The target is a bacterial aminoglycoside phosphotransferase domain-containing protein.

Target sequence: MENEVPLSGGRITLGVVRVGRTVRRPATASSSFVAELLWDLQREGFTGAPRHLGFDTAGREILSYLPGWVPARFQRWTDPQVAAAGTLLRSFHDATRSSRLTGRHAVVCHHDPGPNNTVFTDDIPTAFIDFDTAAPGDPLEDLGYMAWTWCISSKPTAPPATIQAAQVRVLADAYGLDATSRSRLVDAALDRQARNARWWHSQLAGPFPHVADDSTITGRIRWSEQEHAYTSANRKTFDTALG

Starting nanobody, numbered sequentially along the chain: QVQLVESGGGLVQAGGSLRLSCAASGRTSDLRTMGWFRQAQGKEREFVATIDLINGVTYYTNSVKGRFTISRDDATNTVYLQMNSLKPEDTAIYYCAAARFSILGELTRPEFYRYWGQGTQVTVSS

Predicted starting complex, target first:
């Protein structure tokens, strides 16, 4: 029996371990959708995601292990790193366009494509992981989240809003976002920040055991609300950089 | 379902120039990345340059930066490699390659590219 080694970074998914060249993840209600999504990506030749290798005897998902670094902490990202993340997102969305999983929507969204769900190779984003929140949707749902989690920060130590807005432009350029969608990108970021706060509120109000310590949940609510307030207050700066 | 045809190779004196062309035909609307690899006799196929067909960003191997320029004619689905200041060590078969996706860490790997041309010989005499 191969050794099981815990992985870091999965705040919602307990029990994720590495077994040799694979990862084992507890099955969830989303496991069937995720399996079909990853199989569709493999058929399309998209290499920026794990391969789905089936389920083990304990019913856990078996995914290929992607070597590289997955950040555990928020940090400032360079323009090349942001551009590579935007390019990766576009390639992921394009790989999903022919999948029946899109239904009436344009693509399948990852819905959580932050730095903490990204594998870096030689300091460059090369893959996304953790597709448990994937669902059909509009590309701006993912881009709004990436504009937020890769570029925008309310922390006092963060760069001025004009510098952050230039990075949101880098993301939009790398993705190849058209003018109409650029005009909606800040709204998409604001919507996701608000929905994130509501989701964490619902976890705090929900049945025990909660998904995390209550202090962690409260911190996530506060963070999401502060980010939303910051983005709103600087909306003109972000819109101007987008065009 | 995509066909790539290279042209423009030949014999040239060191210090000279050549322009390679790669015409793409078939189901070209799916292509995201096009570029050039080369293979010298007895060596592995190596990355030369790529261009991203959506955002126009280019990437080059270090040994050709400043001497080679990759470009595209969007109307004709043709990619060019302008090779200036050629050196004998640039002698190789040059292959056009194309992929449906762009993942920056994968651009230098031949395995990333789904479609390949048959190659065109470039020979740089001393």
């Amino acid at each position: 029996m191969e050794n099981e080694v815990p992985l870091s970074g999965g705040r919602i998914t307990l029990g994720v371990v590495r077994v040799g060249r694979t990862v084992r993840r507890p099955a969830t209600a989303s496991s069937s959708f995720v399996a079909e999504l990853l199989w569709d990506l493999q058929r399309e030749g998209f290499t920026g995601a794990p391969r789905h290798l089936g389920f083990d005897t304990a019913g856990r998902e078996i995914l290929s292990y992607l070597p590289g670094w997955v950040p555990a902490r928020f940090q400032r990202w360079t323009d090349p790193q942001v551009a590579a993340a935007g390019t990766l997102l576009r390639s992921f969305h394009d790989a999903t366009r022919s999948s029946r999983l899109t239904g009436r929507h344009a693509v399948v969204c990852h819905h959580d494509p932050g730095p903490n769900n990204t594998v870096f190779t030689d300091d460059i984003p090369t893959a996304f992981i953790d597709f448990d929140t994937a669902a059909p949707g509009d590309p701006l749902e993912d881009l709004g989240y990436m504009a937020w989690t890769w570029c925008i920060s309310s922390k006092p130590t963060a760069p001025p809003a004009t510098i952050q807005a230039a990075q949101v432009r880098v993301l939009a350029d790398a993705y190849g976002l058209d003018a109409t969608s650029r005009s909606r990108l800040v709204d998409a970021a604001l919507d996701r920040q608000a929905r994130n706060a509501r989701w964490w509120h619902s976890q705090l109000a929900g049945p025990f055991p909660h998904v995390a310590d209550d202090s962690t949940i409260t911190g996530r609510i506060r963070w999401s609300e502060q980010e939303h307030a910051y983005t709103s207050a600087n909306r003109k700066t972000f819109d101007t950089a987008l065009g | 379902q995509v066909q790539l045809v290279e042209s423009g190779g030949g014999l040239v004196q060191a210090g000279g120039s050549l322009r390679l062309s790669c015409a793409a035909s078939g189901r070209t609307s799916d292509l995201r990345t096009m570029g050039w690899f080369r293979q010298a006799q007895g060596k592995e196929r190596e990355f030369v340059a790529t261009i991203d067909l959506i955002n126009g960003v280019t990437y080059y191997t270090n040994s050709v930066k400043g001497r080679f320029t990759i470009s595209r004619d969007d109307a004709t689905n043709t990619v060019y490699l302008q090779m200036n200041s050629l050196k004998p060590e640039d002698t190789a078969i040059y292959y056009c390659a194309a992929a449906r996706f762009s993942i920056l860490g994968e651009l230098t790997r031949p395995e990333f590219y789904r479609y390949w041309g048959q190659g065109t010989q470039v020979t740089v005499s001393s």

All structures and outcomes here are computed, and no judgment of binding has been checked by experiment.

## Trial 1: N55A and R114H

The binder's N55, in CDR2, grazes the target's T87, D173 and A174, while R114, in CDR3, brushes the target's E44. Mutating them to alanine and histidine is predicted to be harmful. The variant has no reliable placement on the target. Such faint contacts explain little, and neither mutation can be singled out, so the starting design remains the reference.

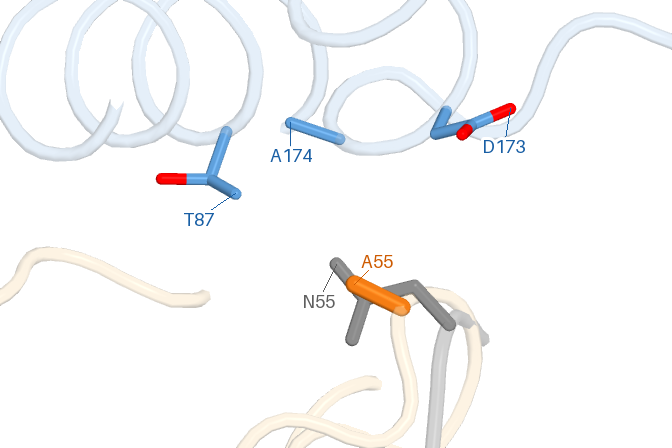
N55A beside the target's T87, D173 and A174, with the old side chain gray, the new one orange and target residues blue. Dashes in these pictures mark polar contacts in a single prediction; only those that persist from model to model count as bonds in the text.

## Trial 2: R32L

R32, in the binder's CDR1, hydrogen bonds to the backbone of the target's A174. Leucine here is predicted to diminish binding sharply. The model no longer settles on a binding position, plausibly because a shorter, nonpolar side chain cannot supply that bond.

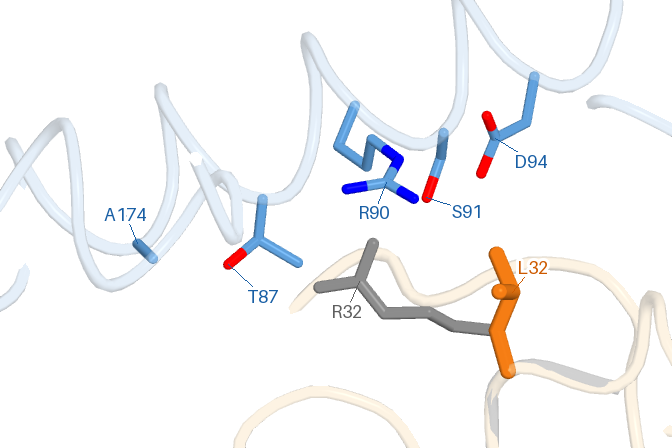
R32L laid onto the earlier pose, with the target's T87, R90, S91, D94 and A174.

## Trial 3: R100L and F112Y

In CDR3, R100 forms a salt bridge with the target's E44, and F112 lightly touches the target's T47. Changing them to leucine and tyrosine is predicted to be very harmful. No dependable complex emerges. Losing the charge pair is the likelier cause, although this trial does not separate the mutations.

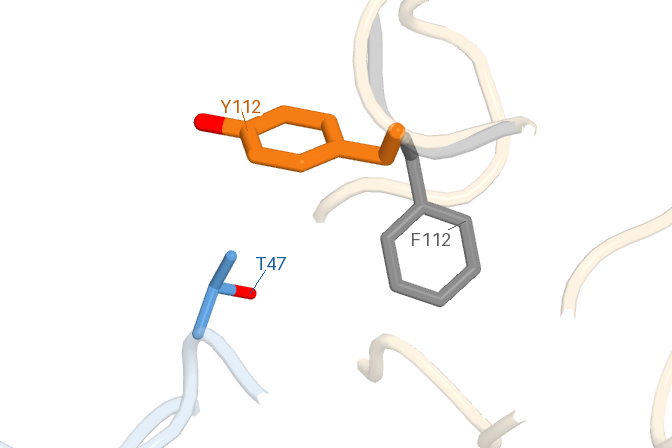
F112Y laid onto the earlier pose, near the target's T47.

## Trial 4: F101Y

The ring of F101, in CDR3, rests against the target's E44, G45, F46, S91 and A95, between a loop and a helix. Adding a hydroxyl to make tyrosine is predicted to diminish binding greatly. The binder's position becomes uncertain, suggesting that this site accommodates extra length and polarity poorly.

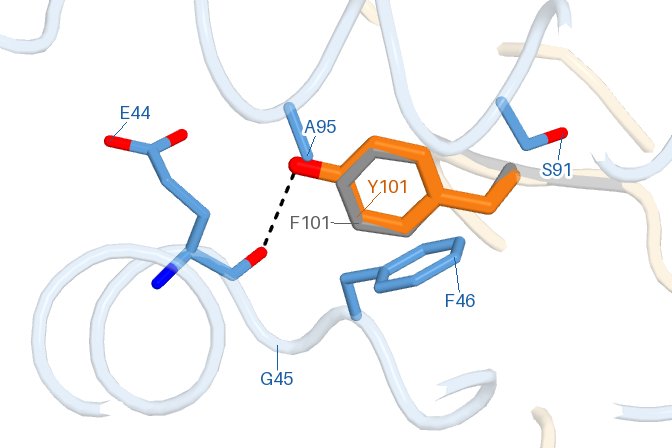
F101Y with the target's E44, G45, F46, S91 and A95.

## Trial 5: S102A

S102, in CDR3, hydrogen bonds through its backbone to the target's S91. Trimming it to alanine is predicted to boost binding. The bond survives, since it does not need the serine hydroxyl. A methyl group may be cheaper to bury against the helix than a hydroxyl without a partner. S102A joins the reference.

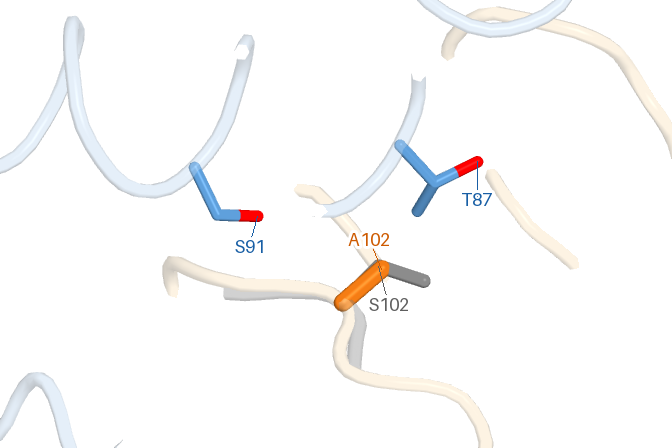
S102A next to the target's T87 and S91.

## Trial 6: L104I

In the reference, L104 of CDR3 lies against A84 and T87 on the target's helix. The switch to isoleucine is predicted to be helpful. I104 keeps those contacts and also reaches I124 on a target strand, which leucine touched in the starting design. Branching nearer the backbone probably lets it meet both surfaces at once. The mutation is carried forward.

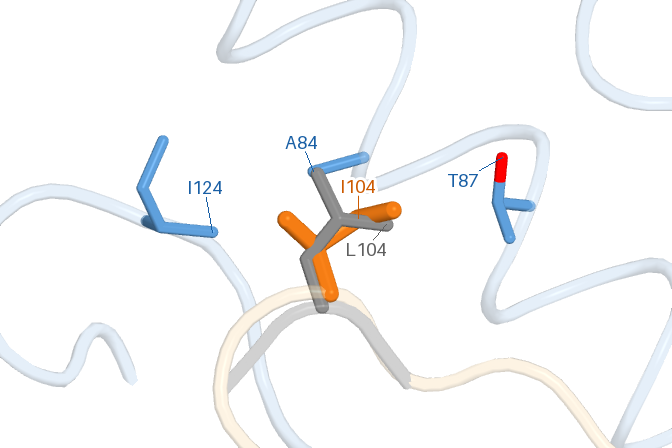
L104I among the target's A84, T87 and I124.

## Trial 7: L53W and N55G

Both mutations fall in CDR2. L53 has no consistent contact with the target, while N55 now sits against the target's A174 and hydrogen bonds to its backbone. Together, tryptophan and glycine are predicted to boost binding. Neither new residue touches the target steadily, so the contacts do not explain the gain. A change in loop shape is possible, but neither mutation can take the credit alone. Both enter the reference.

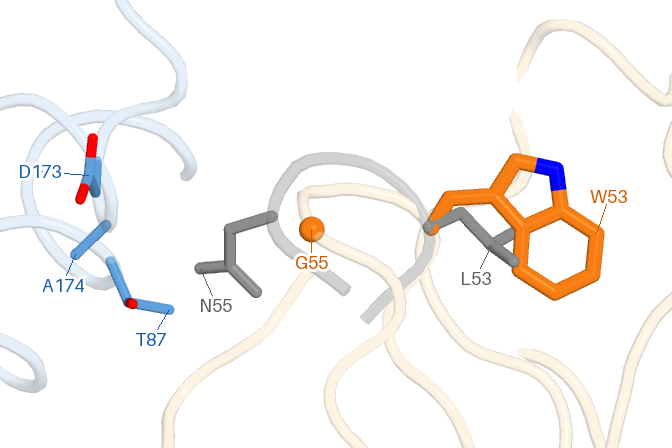
N55G and L53W, with the target's T87, D173 and A174.

## Trial 8: I103L

I103, in CDR3, nestles against the target's L88 and T126. Its isomer leucine is predicted to be very harmful. The variant cannot be placed with confidence. Since size and hydrophobicity hardly change, the site appears to depend on isoleucine's shape.

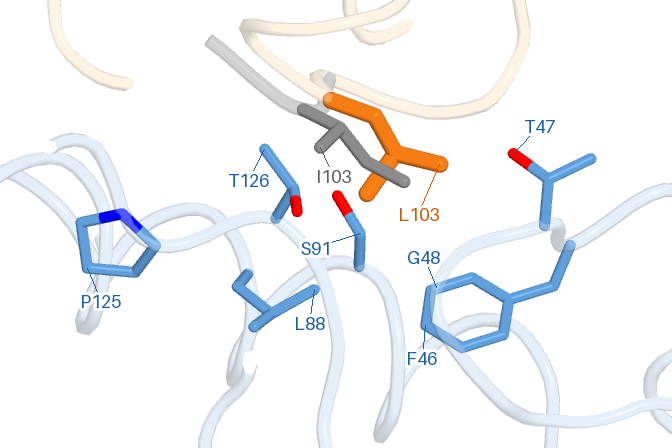
I103L with nearby target residues, including F46, T47, L88 and T126.

## Trial 9: I54R and G55N

I54, in CDR2, leans on the target's R90, and G55 makes no lasting target contact. Introducing arginine at 54 while restoring asparagine at 55 is predicted to diminish binding substantially. R54 brings its positive charge close to R90, and N55 does not recover its hydrogen bond. The binder's I103 gains contact with the target's F46, without offsetting the loss. Repulsion between the arginines is the likely problem, though G55N may contribute.

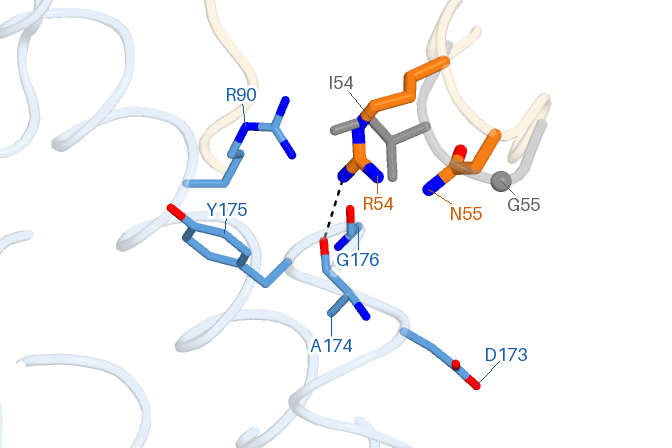
I54R and G55N, with the target's R90, D173, A174, Y175 and G176.

## Trial 10: R100G

The reference's R100 holds the target's E44 by a salt bridge and a hydrogen bond to its backbone. Removing the side chain is predicted to be severely harmful. No convincing binding position remains. Glycine may also loosen CDR3, but this result and trial 3 both point to the charge pair as an anchor.

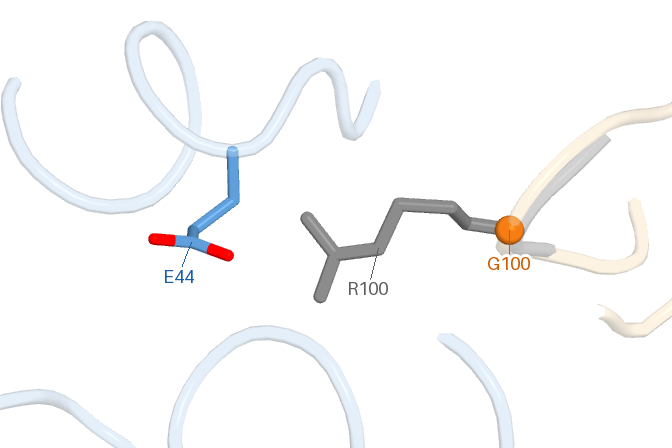
R100G laid onto the earlier pose, opposite the target's E44.

## Trial 11: F101P and E106Q

F101 now contacts the target's D94 as well as E44, G45, F46, S91 and A95. E106, also in CDR3, only skims the target's T126. With proline and glutamine in their places, binding is predicted to diminish steeply. The modelled complex is unreliable. Proline removes the aromatic ring and constrains the backbone, making it the stronger suspect, although E106Q is not tested alone.

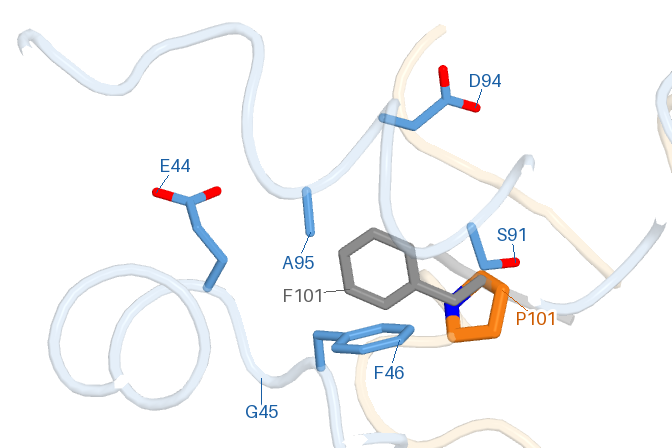
F101P laid onto the earlier pose, with the target's E44, G45, F46, S91, D94 and A95.

## Trial 12: I104V and G105D

I104 spans the target's A84, T87 and I124, and its neighbor G105 brushes the target's I124 and T126. Substituting valine and aspartate is predicted to be highly harmful. The binder has no well-defined position afterward. Valine may be too short to span the patch, or aspartate may crowd the strand and bury a charge; the trial cannot distinguish these.

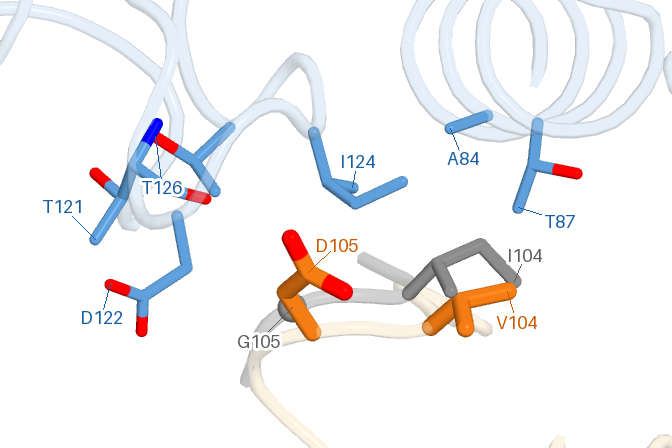
I104V and G105D laid onto the earlier pose, with the target's A84, T87, T121, D122, I124 and T126.

## Trial 13: I103S

Here the binder's I103, seated against the target's L88 and T126, becomes a small, polar serine. This is predicted to diminish binding drastically, and the placement is again uncertain. Taken with trial 8, the result suggests that the position needs both nonpolar bulk and the right branching.

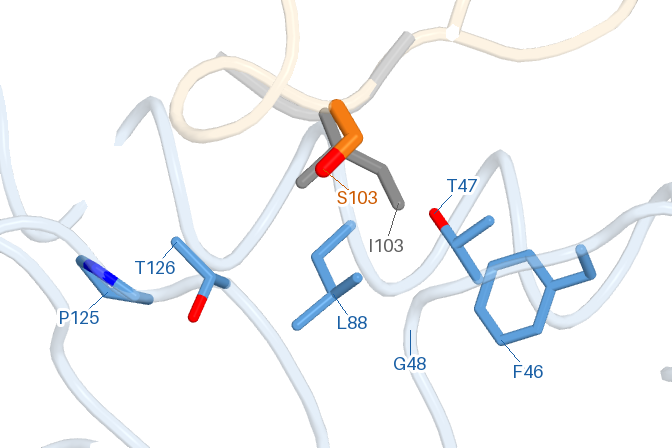
I103S with the target's F46, T47, G48, L88, P125 and T126.

## Trial 14: F101A

F101 covers the target's surface from E44, G45 and F46 across to S91, D94 and A95. Cutting it back to alanine is predicted to be very harmful. The model finds no trustworthy arrangement, probably because a methyl group leaves most of that surface uncovered.

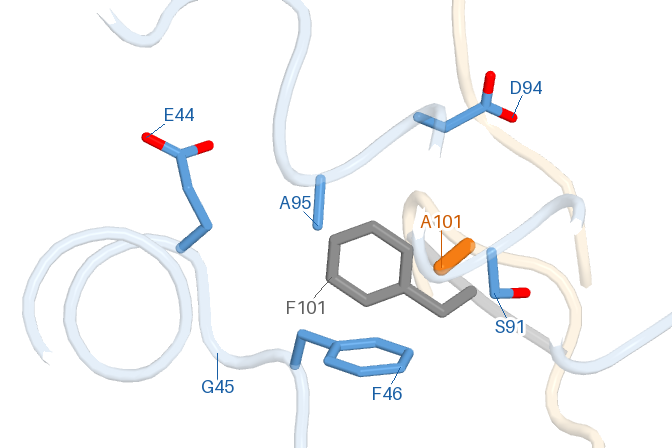
F101A laid onto the earlier pose, with the target's E44, G45, F46, S91, D94 and A95.

## Trial 15: A102S

The binder's A102 hydrogen bonds through its backbone to the target's S91. Returning to serine is predicted to be harmful. The bond persists, so the contacts alone do not explain the difference. The result agrees with trial 5 and supports a preference for a nonpolar side chain here.

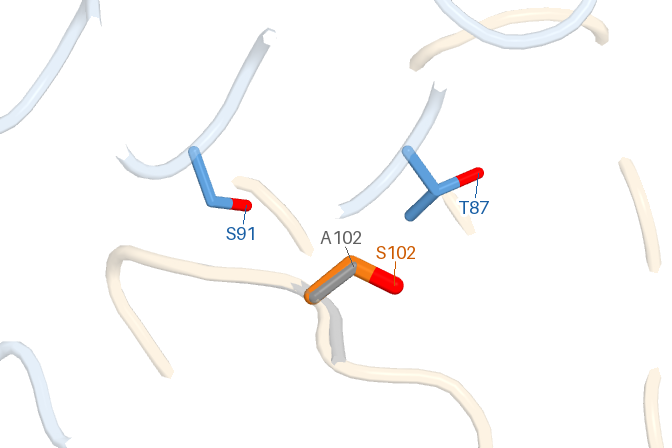
A102S beside the target's T87 and S91.

## Trial 16: I54L and F101Y

I54 rests on the target's R90, while F101 lies against the target's E44, G45, F46, S91, D94 and A95. Leucine and tyrosine together are predicted to diminish binding. Both preserve the packing, and Y101 adds hydrogen bonds to E44, including its backbone. Meanwhile, the binder's R100 loses its own bond to that backbone, so tyrosine may be competing with it. I54L could share the blame, but tyrosine also fared poorly alone in trial 4.

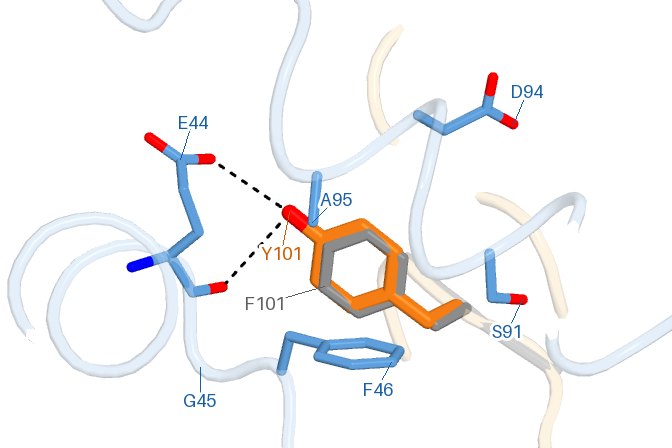
F101Y against the target's E44, G45, F46, S91, D94 and A95.

## What the target wants

The best design overall is the reference set in trial 7, carrying L53W, N55G, S102A and L104I. It has a confidently modelled interface and is predicted to bind far better than the starting nanobody.

Final sequence: QVQLVESGGGLVQAGGSLRLSCAASGRTSDLRTMGWFRQAQGKEREFVATIDWIGGVTYYTNSVKGRFTISRDDATNTVYLQMNSLKPEDTAIYYCAAARFAIIGELTRPEFYRYWGQGTQVTVSS

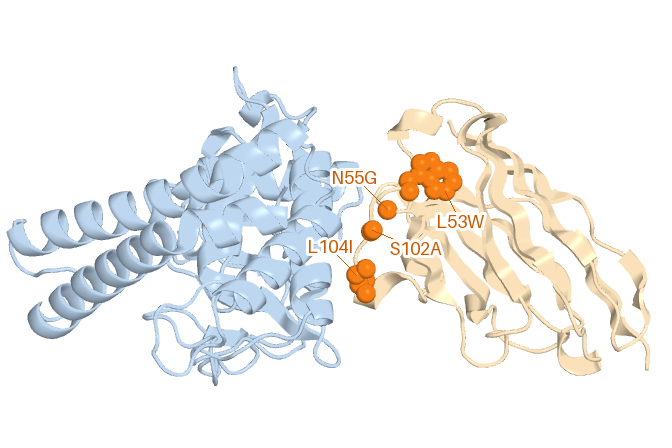
The final complex, with the target pale blue, the binder pale orange and side chains that differ from the start as orange spheres.

The predictions favor an interface carried by CDR3 positions 100 to 104. They call for arginine at 100 to pair with the target's E44, and phenylalanine at 101 to lie between the G45–F46 loop and the helix bearing S91. Alanine is preferred to serine at 102, where the backbone makes the bond to S91. Isoleucine suits both 103, against the target's L88 and T126, and 104, across its A84, T87 and I124.

Outside CDR3, the predictions favor isoleucine at 54 against the target's R90, with W53 and G55 kept as a pair. R32 is also worth retaining: replacing it early was predicted to be very harmful, although it is not among the final contacts.

The modelled results argue against removing the charge at 100, shrinking or hydroxylating the ring at 101, and reshaping or shrinking 103. On evidence from paired mutations only, they also discourage a positive charge facing R90 and valine at 104 combined with aspartate at 105.